User: The target is CRISPR system Cms protein Csm2.

Target sequence: MSNGGLPKIVFWADEKAEMINPDLFSTVAEAWAKKIKEVGKIAKDKNKISQIRKFYDEVLLFSDRVKNEDQFKKMLPYLKMLNAKAAYADGRNHITKEFKDFIQDCVSLVNTKKDFDIFVKFFEAFMGFYRYYDELFDRRMRR

Starting binder: MSEREEAIKLFEEFHRVVRELAKKGELTDEIAFLFAEYVGEVFNGEPTEEVLEEMREYIRKYRQ

Co-folded model of the target and the binder:
Amino acid sequence: MSNGGLPKIVFWADEKAEMINPDLFSTVAEAWAKKIKEVGKIAKDKNKISQIRKFYDEVLLFSDRVKNEDQFKKMLPYLKMLNAKAAYADGRNHITKEFKDFIQDCVSLVNTKKDFDIFVKFFEAFMGFYRYYDELFDRRMRR
Amino acid sequence: MSEREEAIKLFEEFHRVVRELAKKGELTDEIAFLFAEYVGEVFNGEPTEEVLEEMREYIRKYRQ
């Protein structure tokens, strides 16, 4: 099972109490970033940061436009189009299944403006760890 | 050591603090959000001295 070693992505420890999953931005974001970088290197250098960043930049564009629940509801179908874009990028051998799964899992959890706000922050943490492991793996390769 | 290498080492120390707080059940949403911002600023941008000093203050506070 290819993703059995990755932690499940869950935004809320208690959504009604607005308690965020305490592992989300640290342990979960780090584990997914590390794995996606690792498998991309093995798969002939897929998951280049330029390819990953295209998705993050689109999420940021949505974040700039979506300030309330009504705007979120109107933009939700376009957010879900990220699934199709990930399938395209996978089919063109730019990304691996693990990053496609990352996108699909995250998008499936976004049903409200509050969910979307957490997703934006989670993706931000993921991108930071992704850059961190990109630099760390380069240092190891030079040894 | 470059300023970037110093920022990365500082972040690694803060990351350990955050993981310890989460393990103890003491990680607040406020600190969790700041952690996400600091990860982004250190690795995707150029962190300001203000950000680095904020990390130092949290490290000192929670390493006691």

Model: Every structure and binding outcome here is a prediction, with no experimental measurement behind it.

User: Is p.Ala22Trp/p.Leu27Met/p.Ala32Ser in the binder harmful or helpful? The starting design, our template, has no reliable placement on the target, so these residues have no known partners.

Model: Harmful, the predictions suggest. The variant also lacks a reliable placement, so contacts cannot explain why.

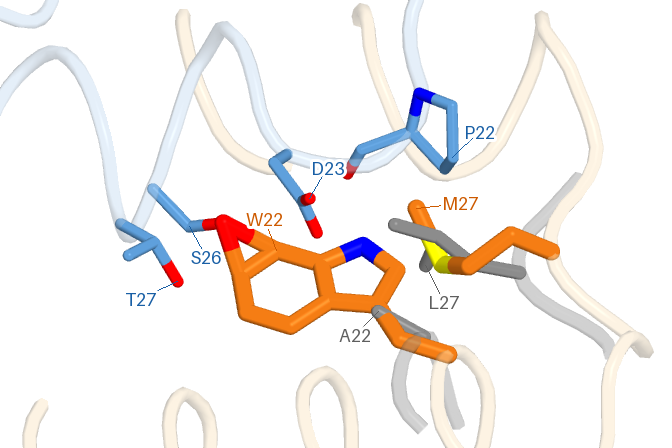
Binder changes p.Ala22Trp/p.Leu27Met near target Pro22, Asp23, Ser26 and Thr27, with old side chains gray, new ones orange and target residues blue. These views use one predicted model apiece and draw its polar contacts as dashes; a bond that most other predictions lack is treated as absent in the text.

User: Tell me plainly whether p.Phe35Leu/p.Phe43Tyr/p.Asn44Lys, in the binder's second helix, helps or harms. Again, the original partners are unknown.

Model: It harms predicted binding. No dependable interface emerges, and no single change can be blamed.

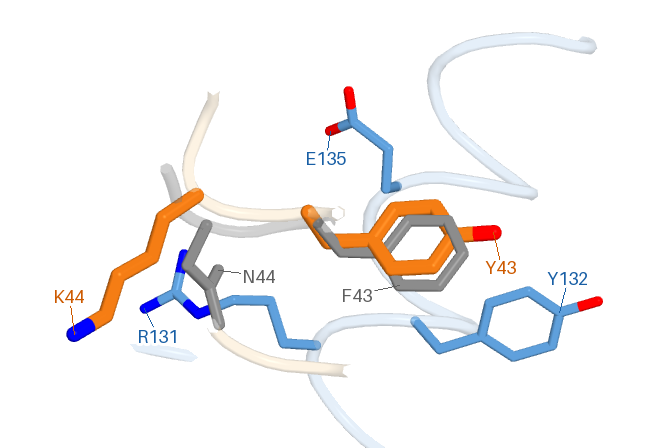
Binder changes p.Phe43Tyr/p.Asn44Lys near target Arg131, Tyr132 and Glu135.

User: Does binding survive p.Ala22Gly/p.Ala32Pro/p.Phe33Tyr intact? These positions span both helices, without established contacts.

Model: No, it is predicted to weaken. Placement stays uncertain, though glycine and proline may destabilize the helices.

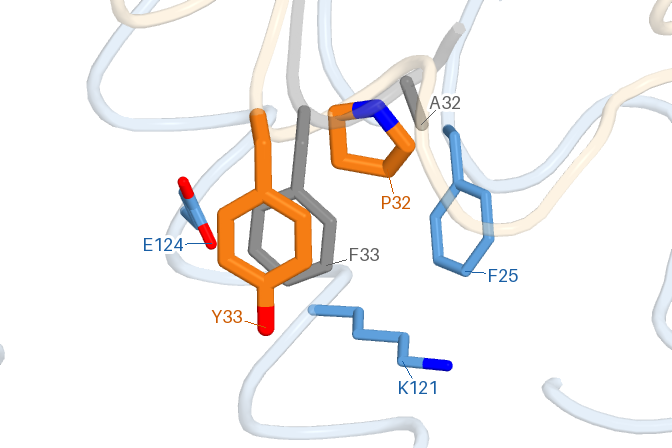
Binder changes p.Ala32Pro/p.Phe33Tyr near target Phe25, Lys121 and Glu124.

User: Would you expect p.Ala36Pro/p.Asn44Tyr to help engage the target? Neither second-helix residue has a defined partner.

Model: No, it should hinder engagement. The binder remains unplaced; a mid-helix proline, unable to donate a backbone hydrogen bond, is one suspect.

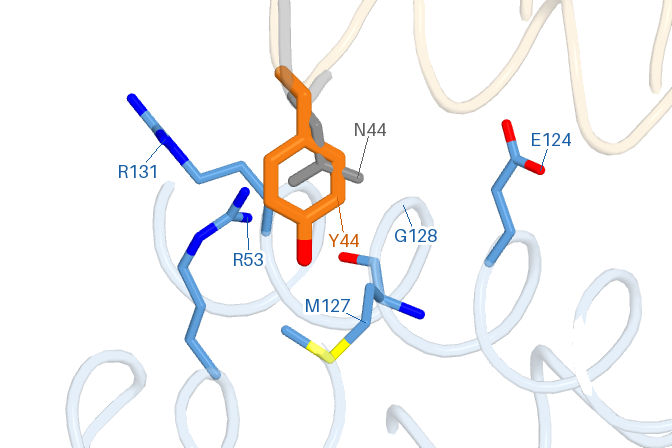
Binder change p.Asn44Tyr near target Arg53, Met127 and Arg131.

User: Might p.Val39Ser be expected to bind more poorly? This second-helix valine has no assigned contacts.

Model: Yes, poorer binding is expected. Serine is smaller and polar, but without a credible complex the cause is unclear.

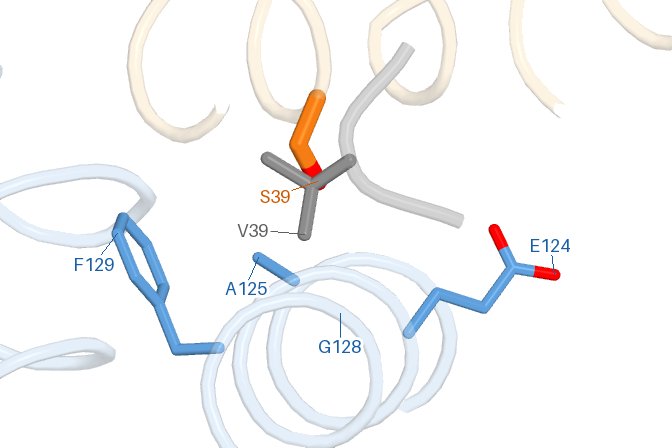
Binder change p.Val39Ser near target Ala125, Gly128 and Phe129.

User: Is p.Ala36Met/p.Val39Ile, at those same unplaced positions, harmful or helpful?

Model: Harmful, according to the model. The added hydrophobic bulk yields no convincing interface to interpret.

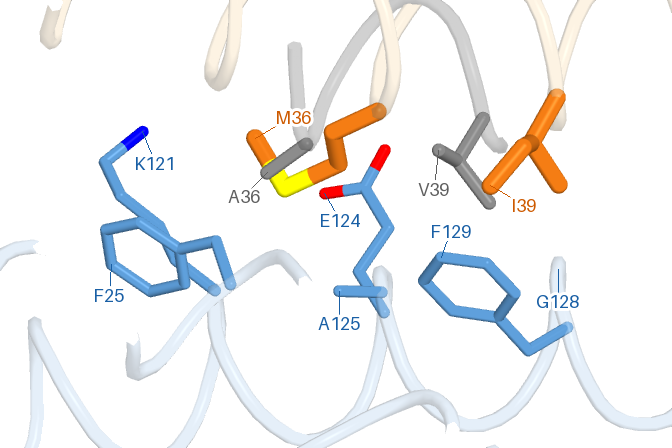
Binder changes p.Ala36Met/p.Val39Ile near target Phe25, Ala125 and Phe129.

User: Tell me plainly whether p.Asp29Asn helps or harms. The aspartate starts the second helix, its partners unknown.

Model: It greatly helps predicted binding, and this becomes the template. The binder now docks convincingly, with Asn29 hydrogen-bonding to the backbone of target loop residues Glu18 and Ile20 and resting against Ile20. The likely reason is that an amide can donate hydrogen bonds to backbone carbonyls, which a charged aspartate cannot.

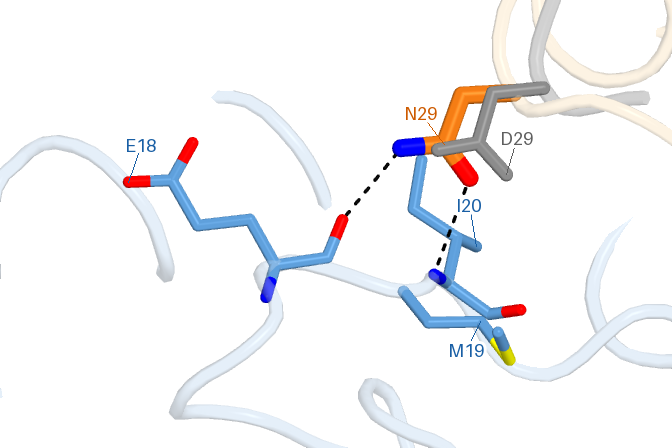
Binder change p.Asp29Asn near target Glu18, Met19 and Ile20.

User: Does binding survive p.Val39Ala/p.Phe43Tyr intact? Binder Val39 lies against target Ala125, Gly128 and Phe129, and binder Phe43 against target Gly128 and Tyr132.

Model: Yes, and predicted binding improves greatly, so both changes join the template. Ala39 only grazes target Gly128, while Tyr43 adds target Phe129 to its partners. Binder Arg19 gains hydrogen bonds to target Ser26 and the Pro22 backbone, plus a salt bridge to Asp23, although binder Phe11 and Ala22 lose contacts. A smaller residue facing the target's glycine may let the helices settle differently, but neither change can be credited alone.

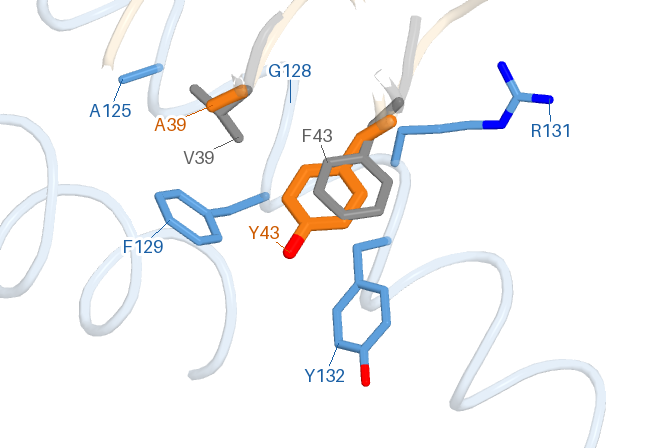
Binder changes p.Val39Ala/p.Phe43Tyr near target Gly128, Phe129 and Tyr132.

User: Would you expect p.Phe33Leu/p.Asn44Tyr to help? Binder Phe33 nestles among target Ile20, Phe25, Ile118 and Lys121; binder Asn44 just brushes target Arg131.

Model: No, predicted engagement seems unaffected, and the template stays. Leu33 loses target Ile118, and binder His15 leaves target Ser26. Tyr44 reaches target Ile49, Arg53, Met127 and Arg131, hydrogen-bonding to Arg53. Gains and losses may cancel.

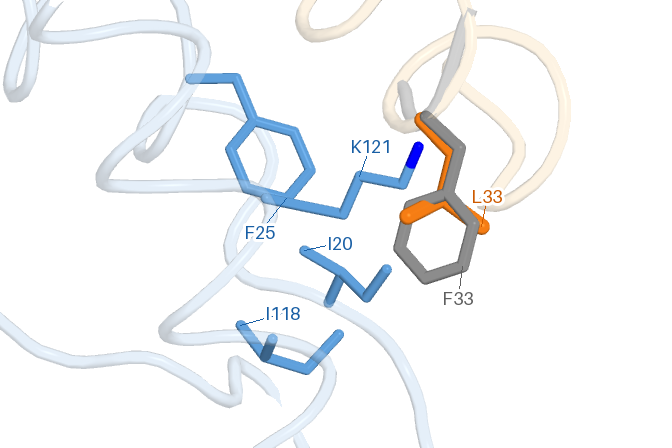
Binder change p.Phe33Leu near target Ile20, Phe25, Ile118 and Lys121.

User: Might p.Arg19Trp/p.Phe33Tyr be expected to bind more poorly? Binder Arg19, on the first helix, bonds with target Pro22, Asp23, Ser26 and Thr27, while binder Phe33 fills that largely hydrophobic patch.

Model: Yes, far poorer binding is expected, and reliable docking disappears. Tryptophan cannot reproduce arginine's charged network, and tyrosine may bury a hydroxyl unfavorably. Either could be responsible.

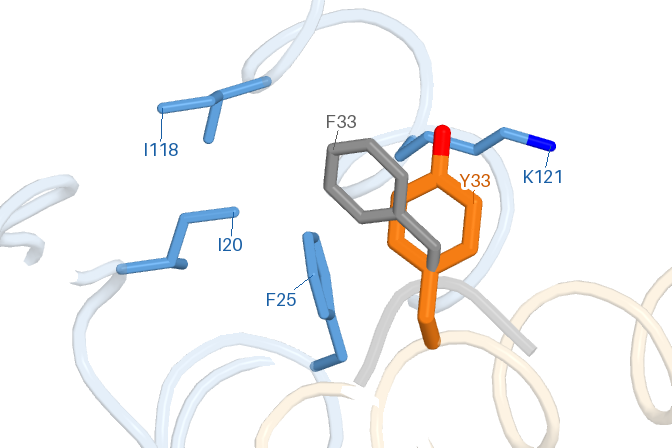
Binder change p.Phe33Tyr near target Ile20, Phe25, Ile118 and Lys121.

User: Is p.Ala36Leu/p.Glu37Asn harmful or helpful? Binder Ala36 sits against target Phe25, Lys121 and Ala125, and binder Glu37 forms a salt bridge with target Lys121.

Model: Very harmful, by prediction. The binder no longer finds a dependable position. Leucine may overcrowd a snug site, while asparagine gives up the charge pairing.

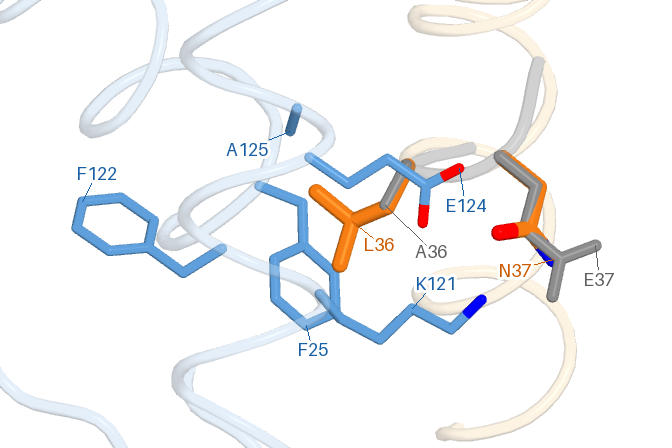
Binder changes p.Ala36Leu/p.Glu37Asn near target Phe25, Lys121 and Ala125.

User: Tell me plainly whether p.Glu3Arg/p.Phe33Leu/p.Glu37Lys helps or harms. Binder Glu3 has no lasting contact; Phe33 and Glu37 both touch target Lys121.

Model: It harms modelled binding. Arg3 finds no partner, Leu33 loses target Ile118, and Lys37 merely skims target Lys121 and Glu124. Binder His15 and Arg19 also release target Ser26, and Arg19 releases Pro22. These losses may add up.

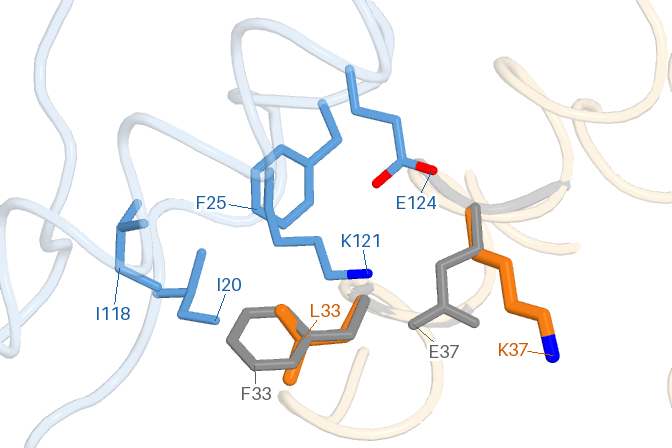
Binder changes p.Phe33Leu/p.Glu37Lys near target Phe25, Lys121 and Glu124.

User: Does binding survive p.Arg19Lys/p.Phe33Leu/p.Asn44Tyr intact? The template still has Arg19's polar network, Phe33's packing and Asn44's light touch on target Arg131.

Model: No, it is predicted to weaken. Lys19 scarcely reaches target Thr27 and Glu30, Leu33 again loses target Ile118, and Tyr44 meets target Met127, Gly128 and Arg131. The other two changes were neutral together, which implicates lysine, probably because it cannot match arginine's spread of hydrogen bonds.

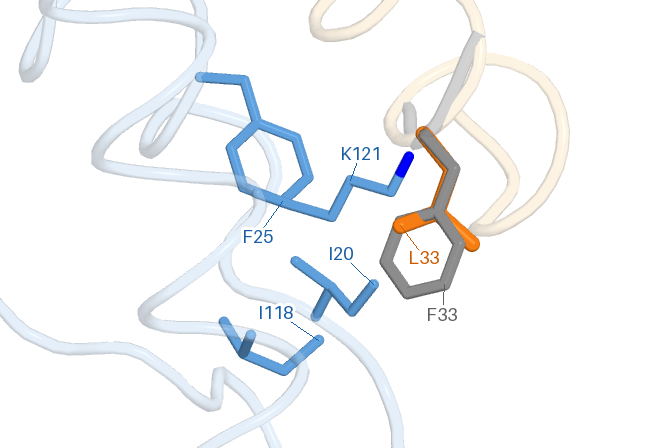
Binder change p.Phe33Leu near target Ile20, Phe25, Ile118 and Lys121.

User: Would you expect p.Glu12Gln/p.Val17Ile/p.Asn44Tyr to help? Binder Glu12 and Val17, on the first helix, lack steady partners, and Asn44 grazes target Arg131.

Model: Yes, it should help, and it becomes the template. Gln12 hydrogen-bonds to target Tyr132, while Ile17 stays out of contact. Tyr44 lies against target Ile49, Met127 and Arg131, with a backbone hydrogen bond to Arg131. These additions plausibly outweigh binder His15 leaving target Ser26, though Tyr44 has appeared before without a net gain.

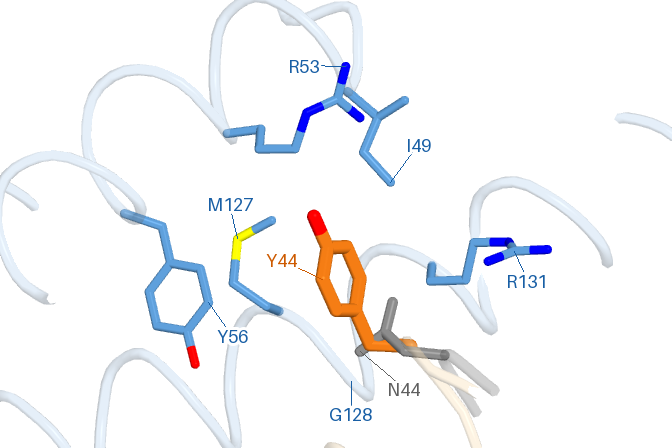
Binder change p.Asn44Tyr near target Ile49, Met127 and Arg131.

User: Might p.Lys9Ala/p.His15Gln be expected to bind more poorly? Binder Lys9 has no stable contact, and binder His15 leans on target Phe129.

Model: Yes, much poorer binding is expected. Ala9 makes no contact, while Gln15 keeps target Phe129 and hydrogen-bonds to Glu30. Binder Arg19 switches to target Glu30, abandoning Pro22, Asp23 and Thr27. Binder Phe11 and Ala22 regain contacts, so the first helix may be shifting unfavorably.

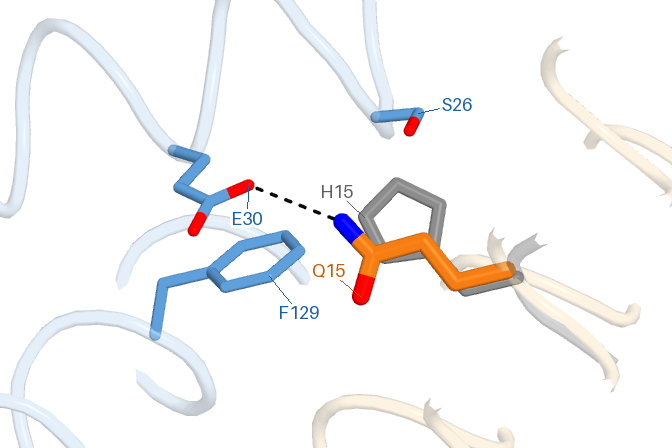
Binder change p.His15Gln near target Ser26, Glu30 and Phe129.

User: Is p.His15Gln/p.Arg19Lys/p.Gln64Asn harmful or helpful? Binder His15 and Arg19 hold the contacts just described, and terminal Gln64 has none.

Model: Strongly harmful, the predictions say. Gln15 again meets target Glu30 and Phe129, Lys19 touches target Ser26 and pairs with Glu30, and Asn64 stays free. Both Gln15 variants fare badly, hinting that histidine's ring suits target Phe129, although neither isolates that change.

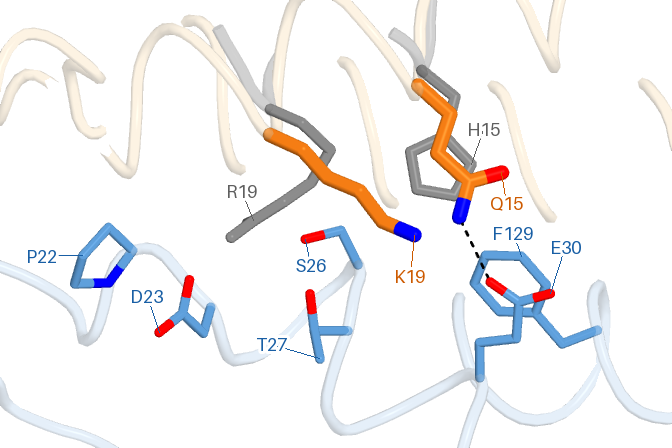
Binder changes p.His15Gln/p.Arg19Lys near target Asp23, Ser26, Glu30 and Phe129.

User: Tell me plainly whether p.Ile31Leu/p.Phe33Leu/p.Leu34Ala helps or harms. Of these second-helix residues, only Phe33 steadily touches the target, at Ile20, Phe25 and Lys121.

Model: Neither, really, in the model, so the template stands. Leu33 keeps those partners, Leu31 and Ala34 have none, and binder Tyr44 adds target Tyr56. Binder Arg19 loses target Pro22, Asp23 and Ser26 without evident cost, so losing those bonds cannot fully explain the earlier declines.

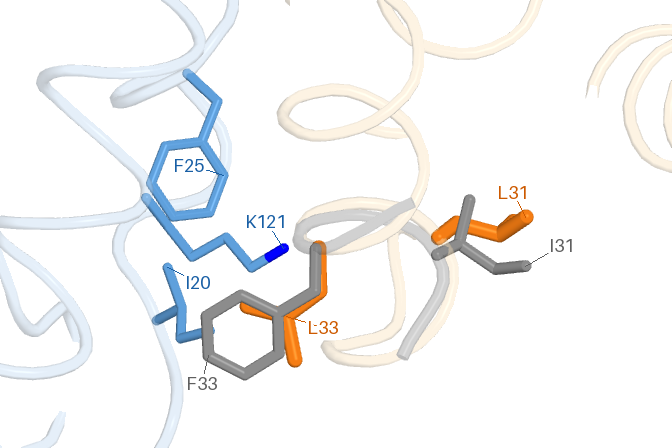
Binder changes p.Ile31Leu/p.Phe33Leu near target Ile20, Phe25 and Lys121.

User: Does binding survive p.Glu37Lys intact? Binder Glu37 still forms its salt bridge with target Lys121.

Model: Yes, predicted binding is essentially intact, and the template is unchanged. Lys37 only brushes target Lys121 and Glu124, while binder Phe33 gains target Ile118 and binder Tyr44 gains target Tyr56. The bridge looks dispensable, making Leu36 the likelier culprit in p.Ala36Leu/p.Glu37Asn.

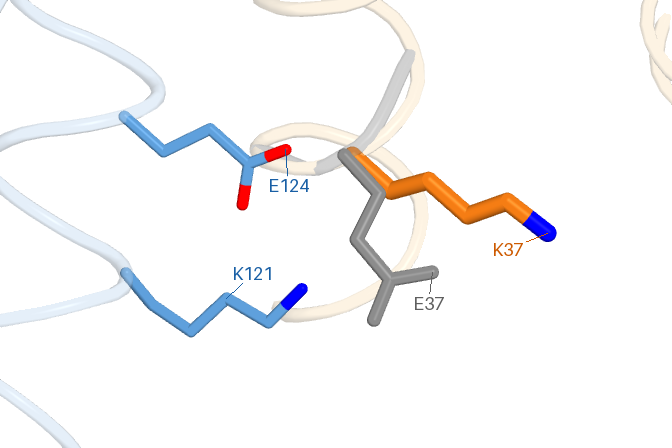
Binder change p.Glu37Lys near target Lys121 and Glu124.

User: Which design is best overall, and what does this target want?

Model: The best carries p.Glu12Gln/p.Val17Ile/p.Asp29Asn/p.Val39Ala/p.Phe43Tyr/p.Asn44Tyr and is predicted to bind far better than the start.

Final binder: MSEREEAIKLFQEFHRIVRELAKKGELTNEIAFLFAEYAGEVYYGEPTEEVLEEMREYIRKYRQ

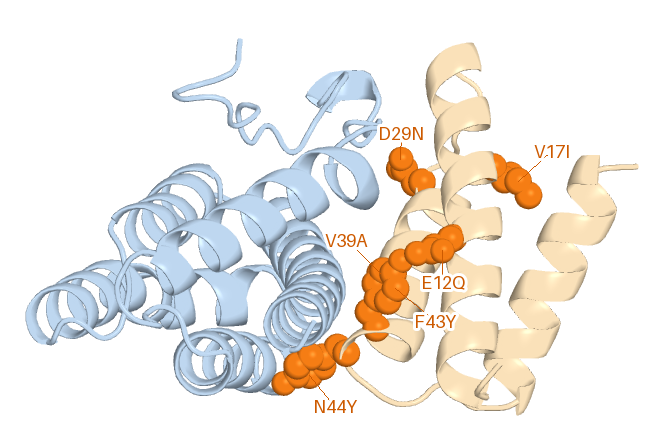
The final complex, with the target pale blue, the binder pale orange and side chains differing from the start as orange spheres.

Most clearly, the predictions favor a neutral amide, Asn29, against the target's Glu18 to Ile20 backbone. Around target Phe25, they favor hydrophobic packing from binder Ala32, Phe35 and either Phe33 or Leu33, with a small Ala36. Near target Gly128, they favor binder Ala39 together with Tyr43, extended by Tyr44 toward target Met127 and Arg131. On the binder's first helix, they favor Arg19 facing target Asp23 and Ser26, His15 against target Phe129, and possibly Gln12 beside target Tyr132.

They disfavor Asp29 and Lys19 in the binder. With less certainty, because these came with other changes, they also argue against Gln15, Trp19, Tyr33, bulk at position 36 and prolines within the second helix.